Review of a nanobody against a Chryseobacterium molybdopterin-binding protein

The surface this binder covers is mixed: greasy side chains lie among several lysines, and an exposed strand offers its backbone for pairing. The target is a molybdopterin-binding protein from Chryseobacterium, and the sequence used may be only one domain of it. The binder is a nanobody, whose three loops (CDR1, CDR2 and CDR3) do the contacting. Structures and outcomes here are all computed, not measured; the binding effects are plausible, but they remain predictions.

Target sequence: MITTADLGKLPKHTLDSIQITNHLKEYKSTIKNIKGVLLKDVLSKISFKEKSPKVLSEYYIVFKAEDGYKVIFSWNEIFNTSVGDNVLVIPQVEGRLKDGFSTLSPTDFVTGRRYVKMLKTIELKKVE

Starting binder: QVQLVESGGGLVQPGGSLRLSCAASGFTSDFLTMGWFRQDPGKEREFVAALSTVFGSTAYADSVKGRFTISRDNAKNTLYLQMNNPKPEDTAVYYCARSLTISFSYETLDNYYWGQGTQVTVSS

Residues are numbered sequentially along each chain as shown. In the starting model, CDR3 does most of the work. Binder Phe104 sits among the target's Ile2, Val89, Phe101, Leu119, Lys120 and Ile122, and pairs backbone to backbone with Lys120. Binder Ile102 pairs the same way with Ile122, and binder Asp110 forms a salt bridge with Lys120. From CDR2, binder Phe55 lies against the target's Ile2, Asp6 and Leu10, Val54 rests on Lys45, and Ser57 hydrogen-bonds to Asp6. CDR1 adds little beyond Leu32 against Ile46. Each candidate below changes two binder residues and is compared with the best design so far.

1. As for Ser29→Phe + Thr101→Ala, the binder ends up binding much better, by prediction. In CDR1, Ser29 has no steady contact, while Phe29 lies against the target's Phe48, Tyr59 and Leu124. In CDR3, Ala101 keeps the contact with Glu123 and adds Thr121. A backbone hydrogen bond from binder Ser103 to Ile2 is lost. A large aromatic ring probably suits this greasy patch better than a small polar serine, though the two substitutions were not tested apart. Both are carried forward.

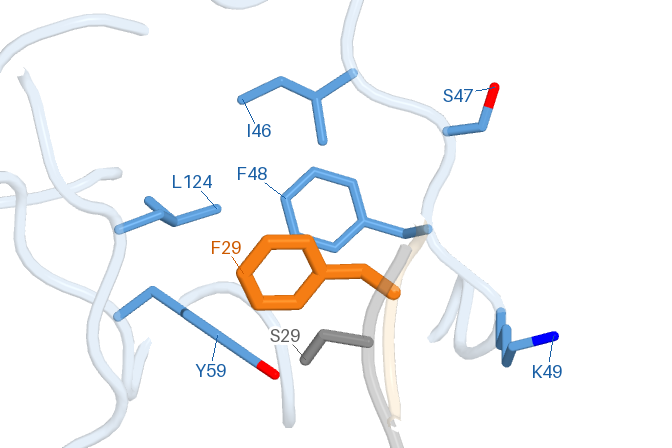
Close-up of Ser29→Phe, with the old side chain in gray, the new one in orange and target residues in blue, including Phe48, Tyr59 and Leu124. These views use one predicted model apiece and draw its polar contacts as dashes; the discussion ignores those that don't recur across predictions.

2. Carrying Leu100→Gly + Ser103→Lys, the modelled complex with the target appears far more stable than the best design so far. Both positions are in CDR3. Leu100 only grazes the target's Glu123 and Leu124, whereas Gly100 pairs backbone to backbone with Leu124. Residue 103 touches Ile2, Lys120 and Thr121 lightly, before and after. Elsewhere, binder Thr28 gains a hydrogen bond to Tyr59 and Asn111 one to Glu123, while Thr108 and Asp110 lose packing on Lys120. The added backbone bond may contribute, but the contacts do not show what Lys103 brings. Both substitutions are kept.

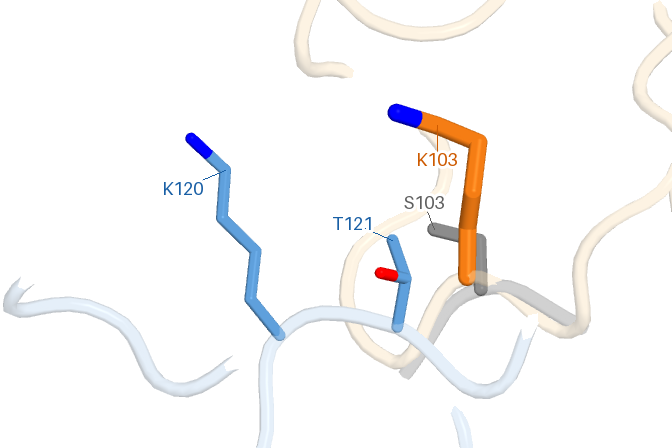
Close-up of Ser103→Lys beside the target's Lys120 and Thr121.

3. With Gly100→Asn + Ser105→Asp, the binder likely ranks above the best design so far, by a plain margin. Asn100 retains the backbone pairing with the target's Leu124 that Gly100 made. At the other CDR3 position, Ser105 has only slight contact with Met1, and Asp105 packs against it. Aspartate's larger side chain may explain that fuller contact, but the gain belongs to the pair. Both substitutions join the design.

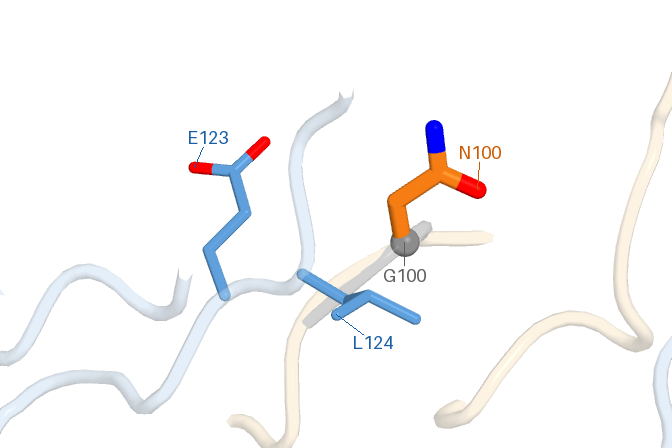
Close-up of Gly100→Asn, with the target's Glu123 and Leu124.

4. The Val54→Glu + Asp110→Trp variant binds the target much worse, probably. In CDR2, Val54 rests on the target's Val42 and Lys45; Glu54 manages only a light touch on Ile46. In CDR3, Asp110 holds a salt bridge with Lys120, and Trp110 can only pack on that lysine. Binder Phe55 and Phe104 also each lose a backbone hydrogen bond, to Lys9 and Ile2. Losing the negative charge opposite Lys120 is a likely cost, though its share cannot be separated from that of Glu54. The best design so far keeps Val54 and Asp110.

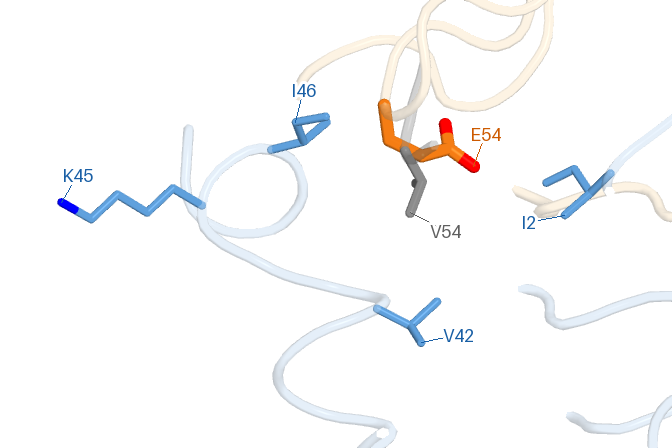
Close-up of Val54→Glu, with the target's Ile2, Val42, Lys45 and Ile46.

5. Put simply, Phe27→Ser + Phe29→Leu makes this binder stick to the target less tightly, the model predicts. Both residues are in CDR1. Ser27 keeps the backbone hydrogen bond to Lys49 but loses Phe27's packing on it. Phe29 reaches the target's Ile46, Phe48, Tyr59 and Leu124; Leu29 packs only on Tyr59. Neighboring Thr28 and Asp30 lose hydrogen bonds too. Smaller side chains probably cover less of this patch. Both phenylalanines stay.

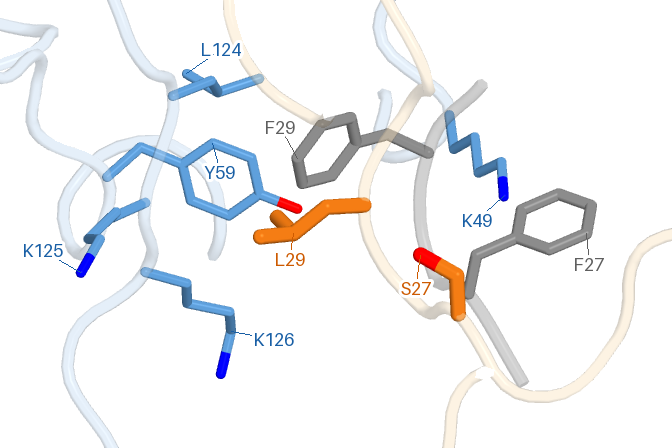
Close-up of Phe27→Ser and Phe29→Leu, the old binder laid onto the new pose, near the target's Lys49, Tyr59 and Leu124.

6. As for Phe55→Trp + Ile102→Thr, the binder ends up binding much worse, by prediction. Phe55 in CDR2 packs among the target's Ile2, Asp6, Leu7 and Leu10, and its backbone bonds to Lys9. Ile102 in CDR3 packs on Ile122 and pairs with its backbone. The variant's placement on the target is too uncertain for its new contacts to be read. Threonine is more polar than isoleucine and tryptophan bulkier than phenylalanine, so either could fit poorly. The design retains Phe55 and Ile102.

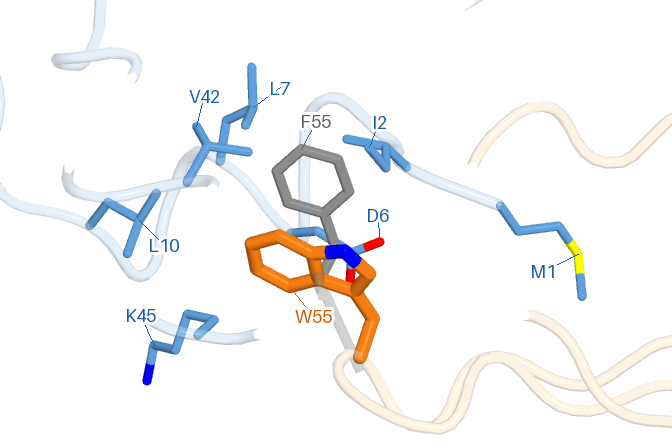
Close-up of Phe55→Trp, with nearby target residues including Ile2, Asp6, Leu7 and Leu10.

7. Carrying Thr28→Val + Phe104→Ile, the modelled complex with the target appears far less stable than the best design so far. Val28 keeps its backbone pairing with the target's Lys49 and packs on Phe48 and Glu50, but the hydrogen bond to Tyr59 goes. Phe104 fills a pocket formed by Ile2, Phe101, Leu119, Lys120, Thr121 and Ile122, with backbone bonds to Ile2 and Lys120; Ile104 merely brushes Thr3. The whole binder shifts, and Phe55 loses contacts as well. Isoleucine, smaller and without a ring, probably fills that pocket poorly. Neither substitution is adopted.

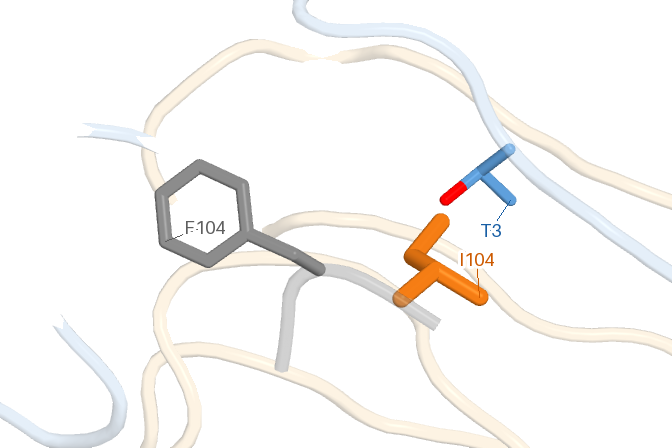
Close-up of Phe104→Ile, the old binder laid onto the new pose, with the target's Thr3.

8. With Ile102→Thr + Phe104→Ile, the binder likely ranks far below the best design so far. These CDR3 residues normally pair with the target's strand through their backbones, Ile102 at Ile122 and Phe104 at Lys120, while their side chains cover greasy surface. The model finds no dependable placement for the variant, so there are no replacement contacts to weigh. Both changes give up greasy bulk, a reasonable but unproven explanation. Ile102 and Phe104 remain.

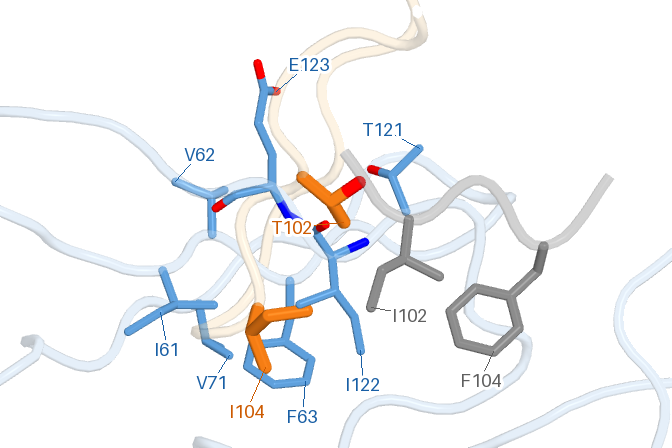
Close-up of Ile102→Thr and Phe104→Ile, the variant laid onto the earlier design's pose, near the target's Thr121, Ile122 and Glu123.

9. The Lys103→Arg + Phe104→Leu variant binds the target worse, probably. Arg103 packs on the target's Thr121, which Lys103 only skims. Leu104 still reaches Ile2, Phe101, Leu119 and Lys120, but gives up Thr121 and Ile122 along with the backbone bond to Ile2. Asp105 also leaves Met1, while Asp110 picks up a salt bridge with Lys64. Leucine is greasy but lacks phenylalanine's flat ring, which may leave the pocket less well filled. Lys103 and Phe104 are retained.

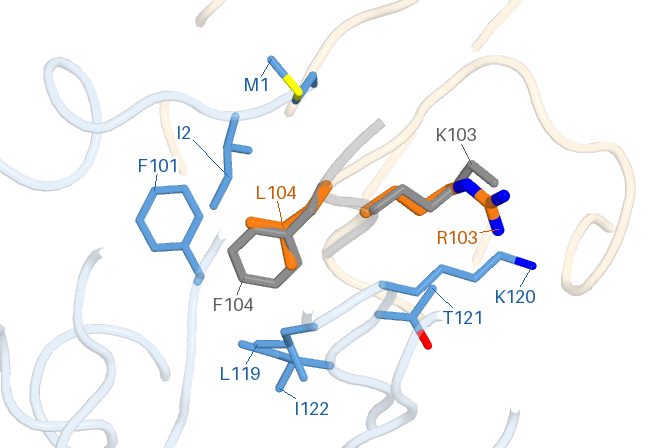
Close-up of Lys103→Arg and Phe104→Leu, with target residues including Ile2, Phe101, Lys120 and Thr121.

10. Put simply, Ala101→Met + Phe104→Tyr makes this binder stick to the target far less tightly, the model predicts. Ala101 is a small residue against the target's Thr121 and Glu123, and Phe104 occupies the pocket around Phe101 and Leu119. The variant cannot be placed with confidence, so its contacts explain nothing directly. Tyrosine adds a polar hydroxyl to a ring in greasy surroundings, and that may be unfavorable; methionine's extra bulk is an equally open suspect. Ala101 and Phe104 stay in place.

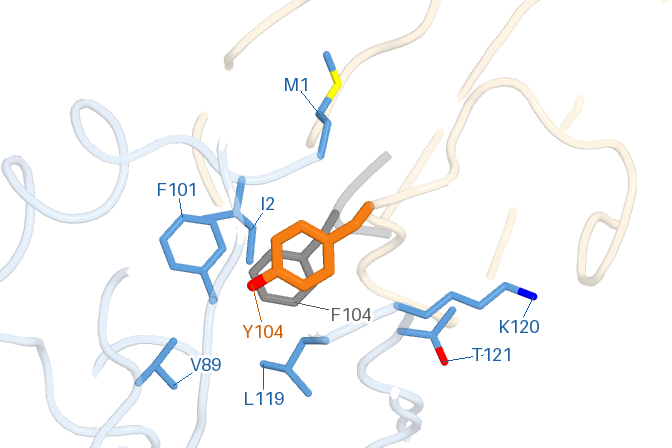
Close-up of Phe104→Tyr, with the surrounding target residues, among them Ile2, Val89, Phe101 and Leu119.

11. As for Phe27→Met + Val54→Tyr, the binder ends up binding much worse, by prediction. Tyr54 actually gains contact: it packs on the target's Val42, Lys45 and Ile46, and its side chain hydrogen-bonds to the backbone of Val42. Met27, however, hardly meets Lys49, where Phe27 packs and makes a backbone bond. Binder Phe29, Asp30 and Phe55 each lose a contact too. These losses may outweigh the gains, but the contacts do not fully account for so large a drop. Phe27 and Val54 are kept.

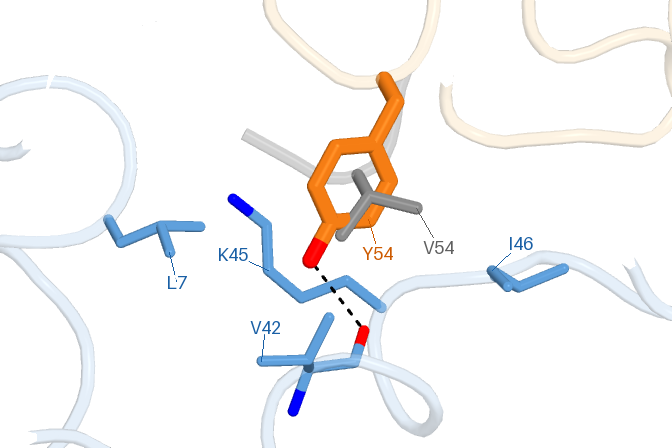
Close-up of Val54→Tyr, with the target's Leu7, Val42, Lys45 and Ile46.

12. Carrying Phe29→Leu + Asp30→Gly, the modelled complex with the target appears less stable than the best design so far. Leu29 stays against the target's Phe48, Tyr59 and Leu124 but leaves Ile46. Gly30 keeps the backbone pairing with Ser47 and loses the side-chain packing there. Binder Phe27 also comes off Lys49. Glycine has no side chain with which to cover the surface, a probable part of the cost. Phe29 and Asp30 stand.

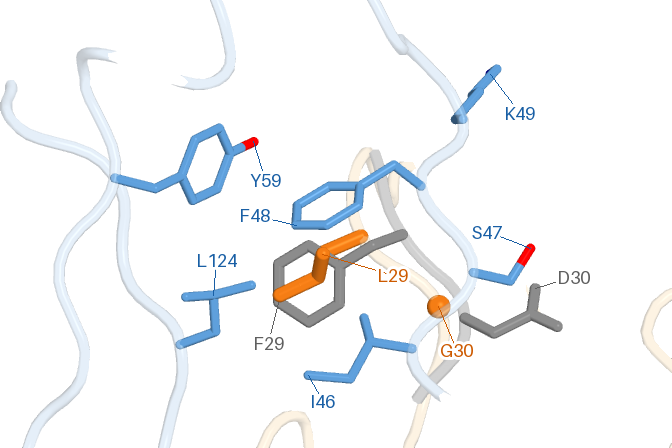
Close-up of Phe29→Leu and Asp30→Gly, with target residues including Ile46, Ser47, Phe48 and Tyr59.

13. With Val54→Trp + Ala101→Ile, the binder likely ranks far below the best design so far. Val54 is a compact greasy residue against the target's Val42 and Lys45, and Ala101 is smaller still, against Thr121 and Glu123. Both substitutions add bulk, and the model no longer settles on a trustworthy pose. Crowding is a plausible inference, though which position suffers cannot be told. The design goes on with Val54 and Ala101.

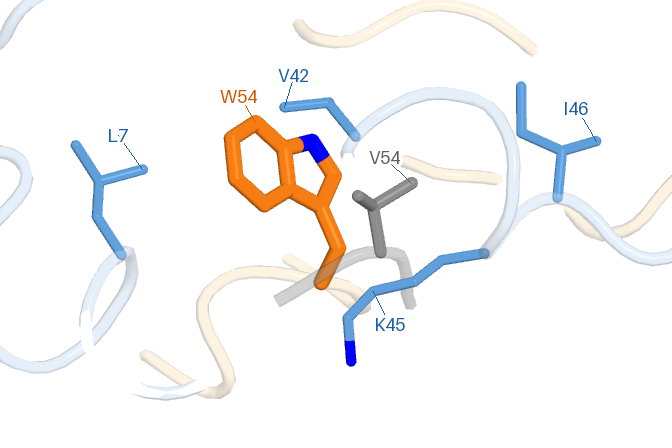
Close-up of Val54→Trp, with the target's Leu7, Val42, Lys45 and Ile46.

14. The Ile102→Arg + Tyr106→Gly variant binds the target much worse, probably. Ile102 packs on the target's Ile122, and Tyr106 covers Met1 and Ile2. The new pose is unreliable, so the fate of these contacts is unknown. A charged arginine is a poor match for greasy Ile122, and glycine cannot replace tyrosine's ring; either may matter. Ile102 and Tyr106 are left unchanged.

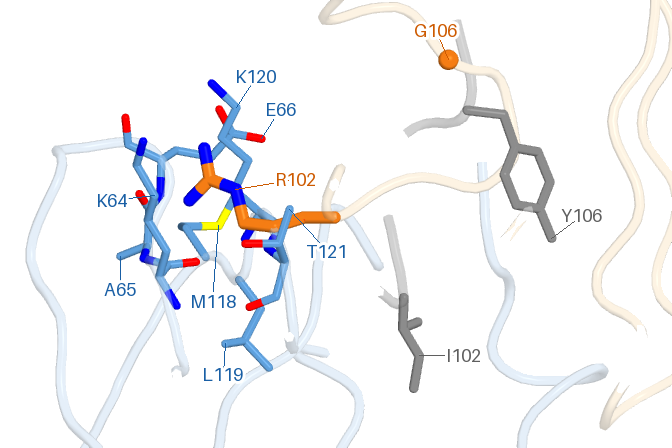
Close-up of Ile102→Arg and Tyr106→Gly, the variant laid onto the earlier design's pose, near the target's Lys64, Glu66, Leu119 and Lys120.

15. Put simply, Phe55→Leu + Gly56→His makes this binder stick to the target less tightly, the model predicts. Leu55 still packs on the target's Ile2 and Leu7, but loses Asp6, Leu10 and the backbone bond to Lys9. His56 finds no lasting contact, where Gly56 had only a faint one with Lys9. Binder Asp30 and Asp105 lose packing as well. Leucine's smaller, ringless side chain probably covers less here. Phe55 and Gly56 remain.

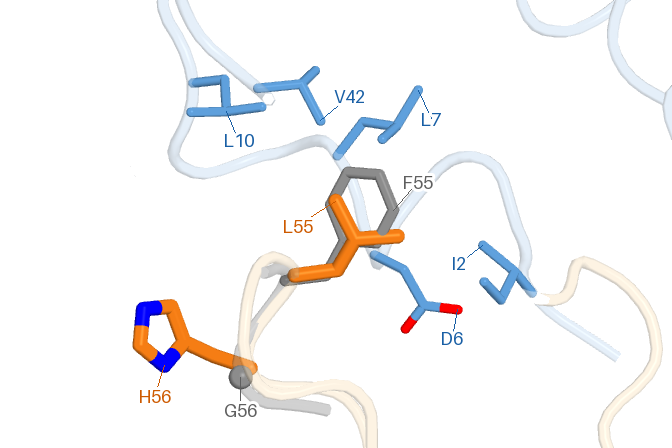
Close-up of Phe55→Leu and Gly56→His, with the target's Ile2, Asp6, Leu7, Leu10 and Val42.

The overall best is the design reached with candidate 3. It differs from the start by Phe29, Asn100, Ala101, Lys103 and Asp105, and is predicted to bind far better than the start.

Final binder: QVQLVESGGGLVQPGGSLRLSCAASGFTFDFLTMGWFRQDPGKEREFVAALSTVFGSTAYADSVKGRFTISRDNAKNTLYLQMNNPKPEDTAVYYCARSNAIKFDYETLDNYYWGQGTQVTVSS

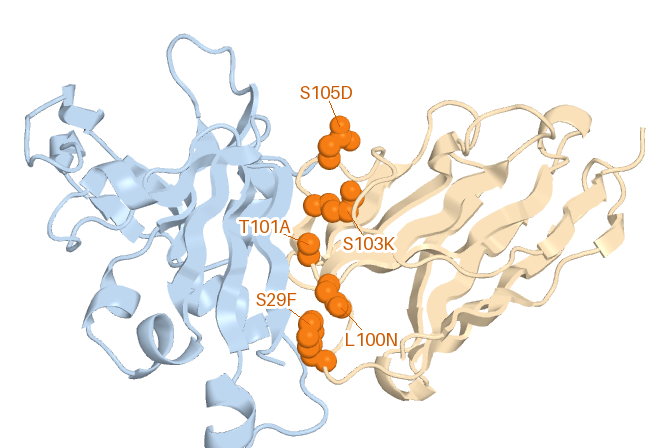
The whole final complex, target in pale blue and binder in pale orange, with the side chains that differ from the start as orange spheres.

What this target wants from a binder, as far as the predictions go, is a greasy CDR3 core paired with its strand. Position 104 favors phenylalanine: isoleucine, leucine and tyrosine all appear in weaker pairs. Position 102 favors a greasy isoleucine over threonine or arginine. The predictions also favor aspartate at 110, facing Lys120, and small alanine at 101, where methionine and isoleucine both came with large losses.

Around this core, the predictions favor phenylalanine at 55 for the pocket near Ile2 and Leu10, and compact valine at 54, since glutamate, tyrosine and tryptophan all fared much worse in their pairs. In CDR1, they favor phenylalanine at 27 and 29, with Asp30 beside them. Asn100, Lys103 and Asp105 arrived in improving pairs, so their separate worth is unsettled.

What to avoid is shrinking the aromatic residues, putting polar or charged groups against the greasy patches, and adding bulk at 54 or 101. Every candidate changed two residues at once, so each of these lessons is a lean rather than a proof, and testing the substitutions singly would sharpen them.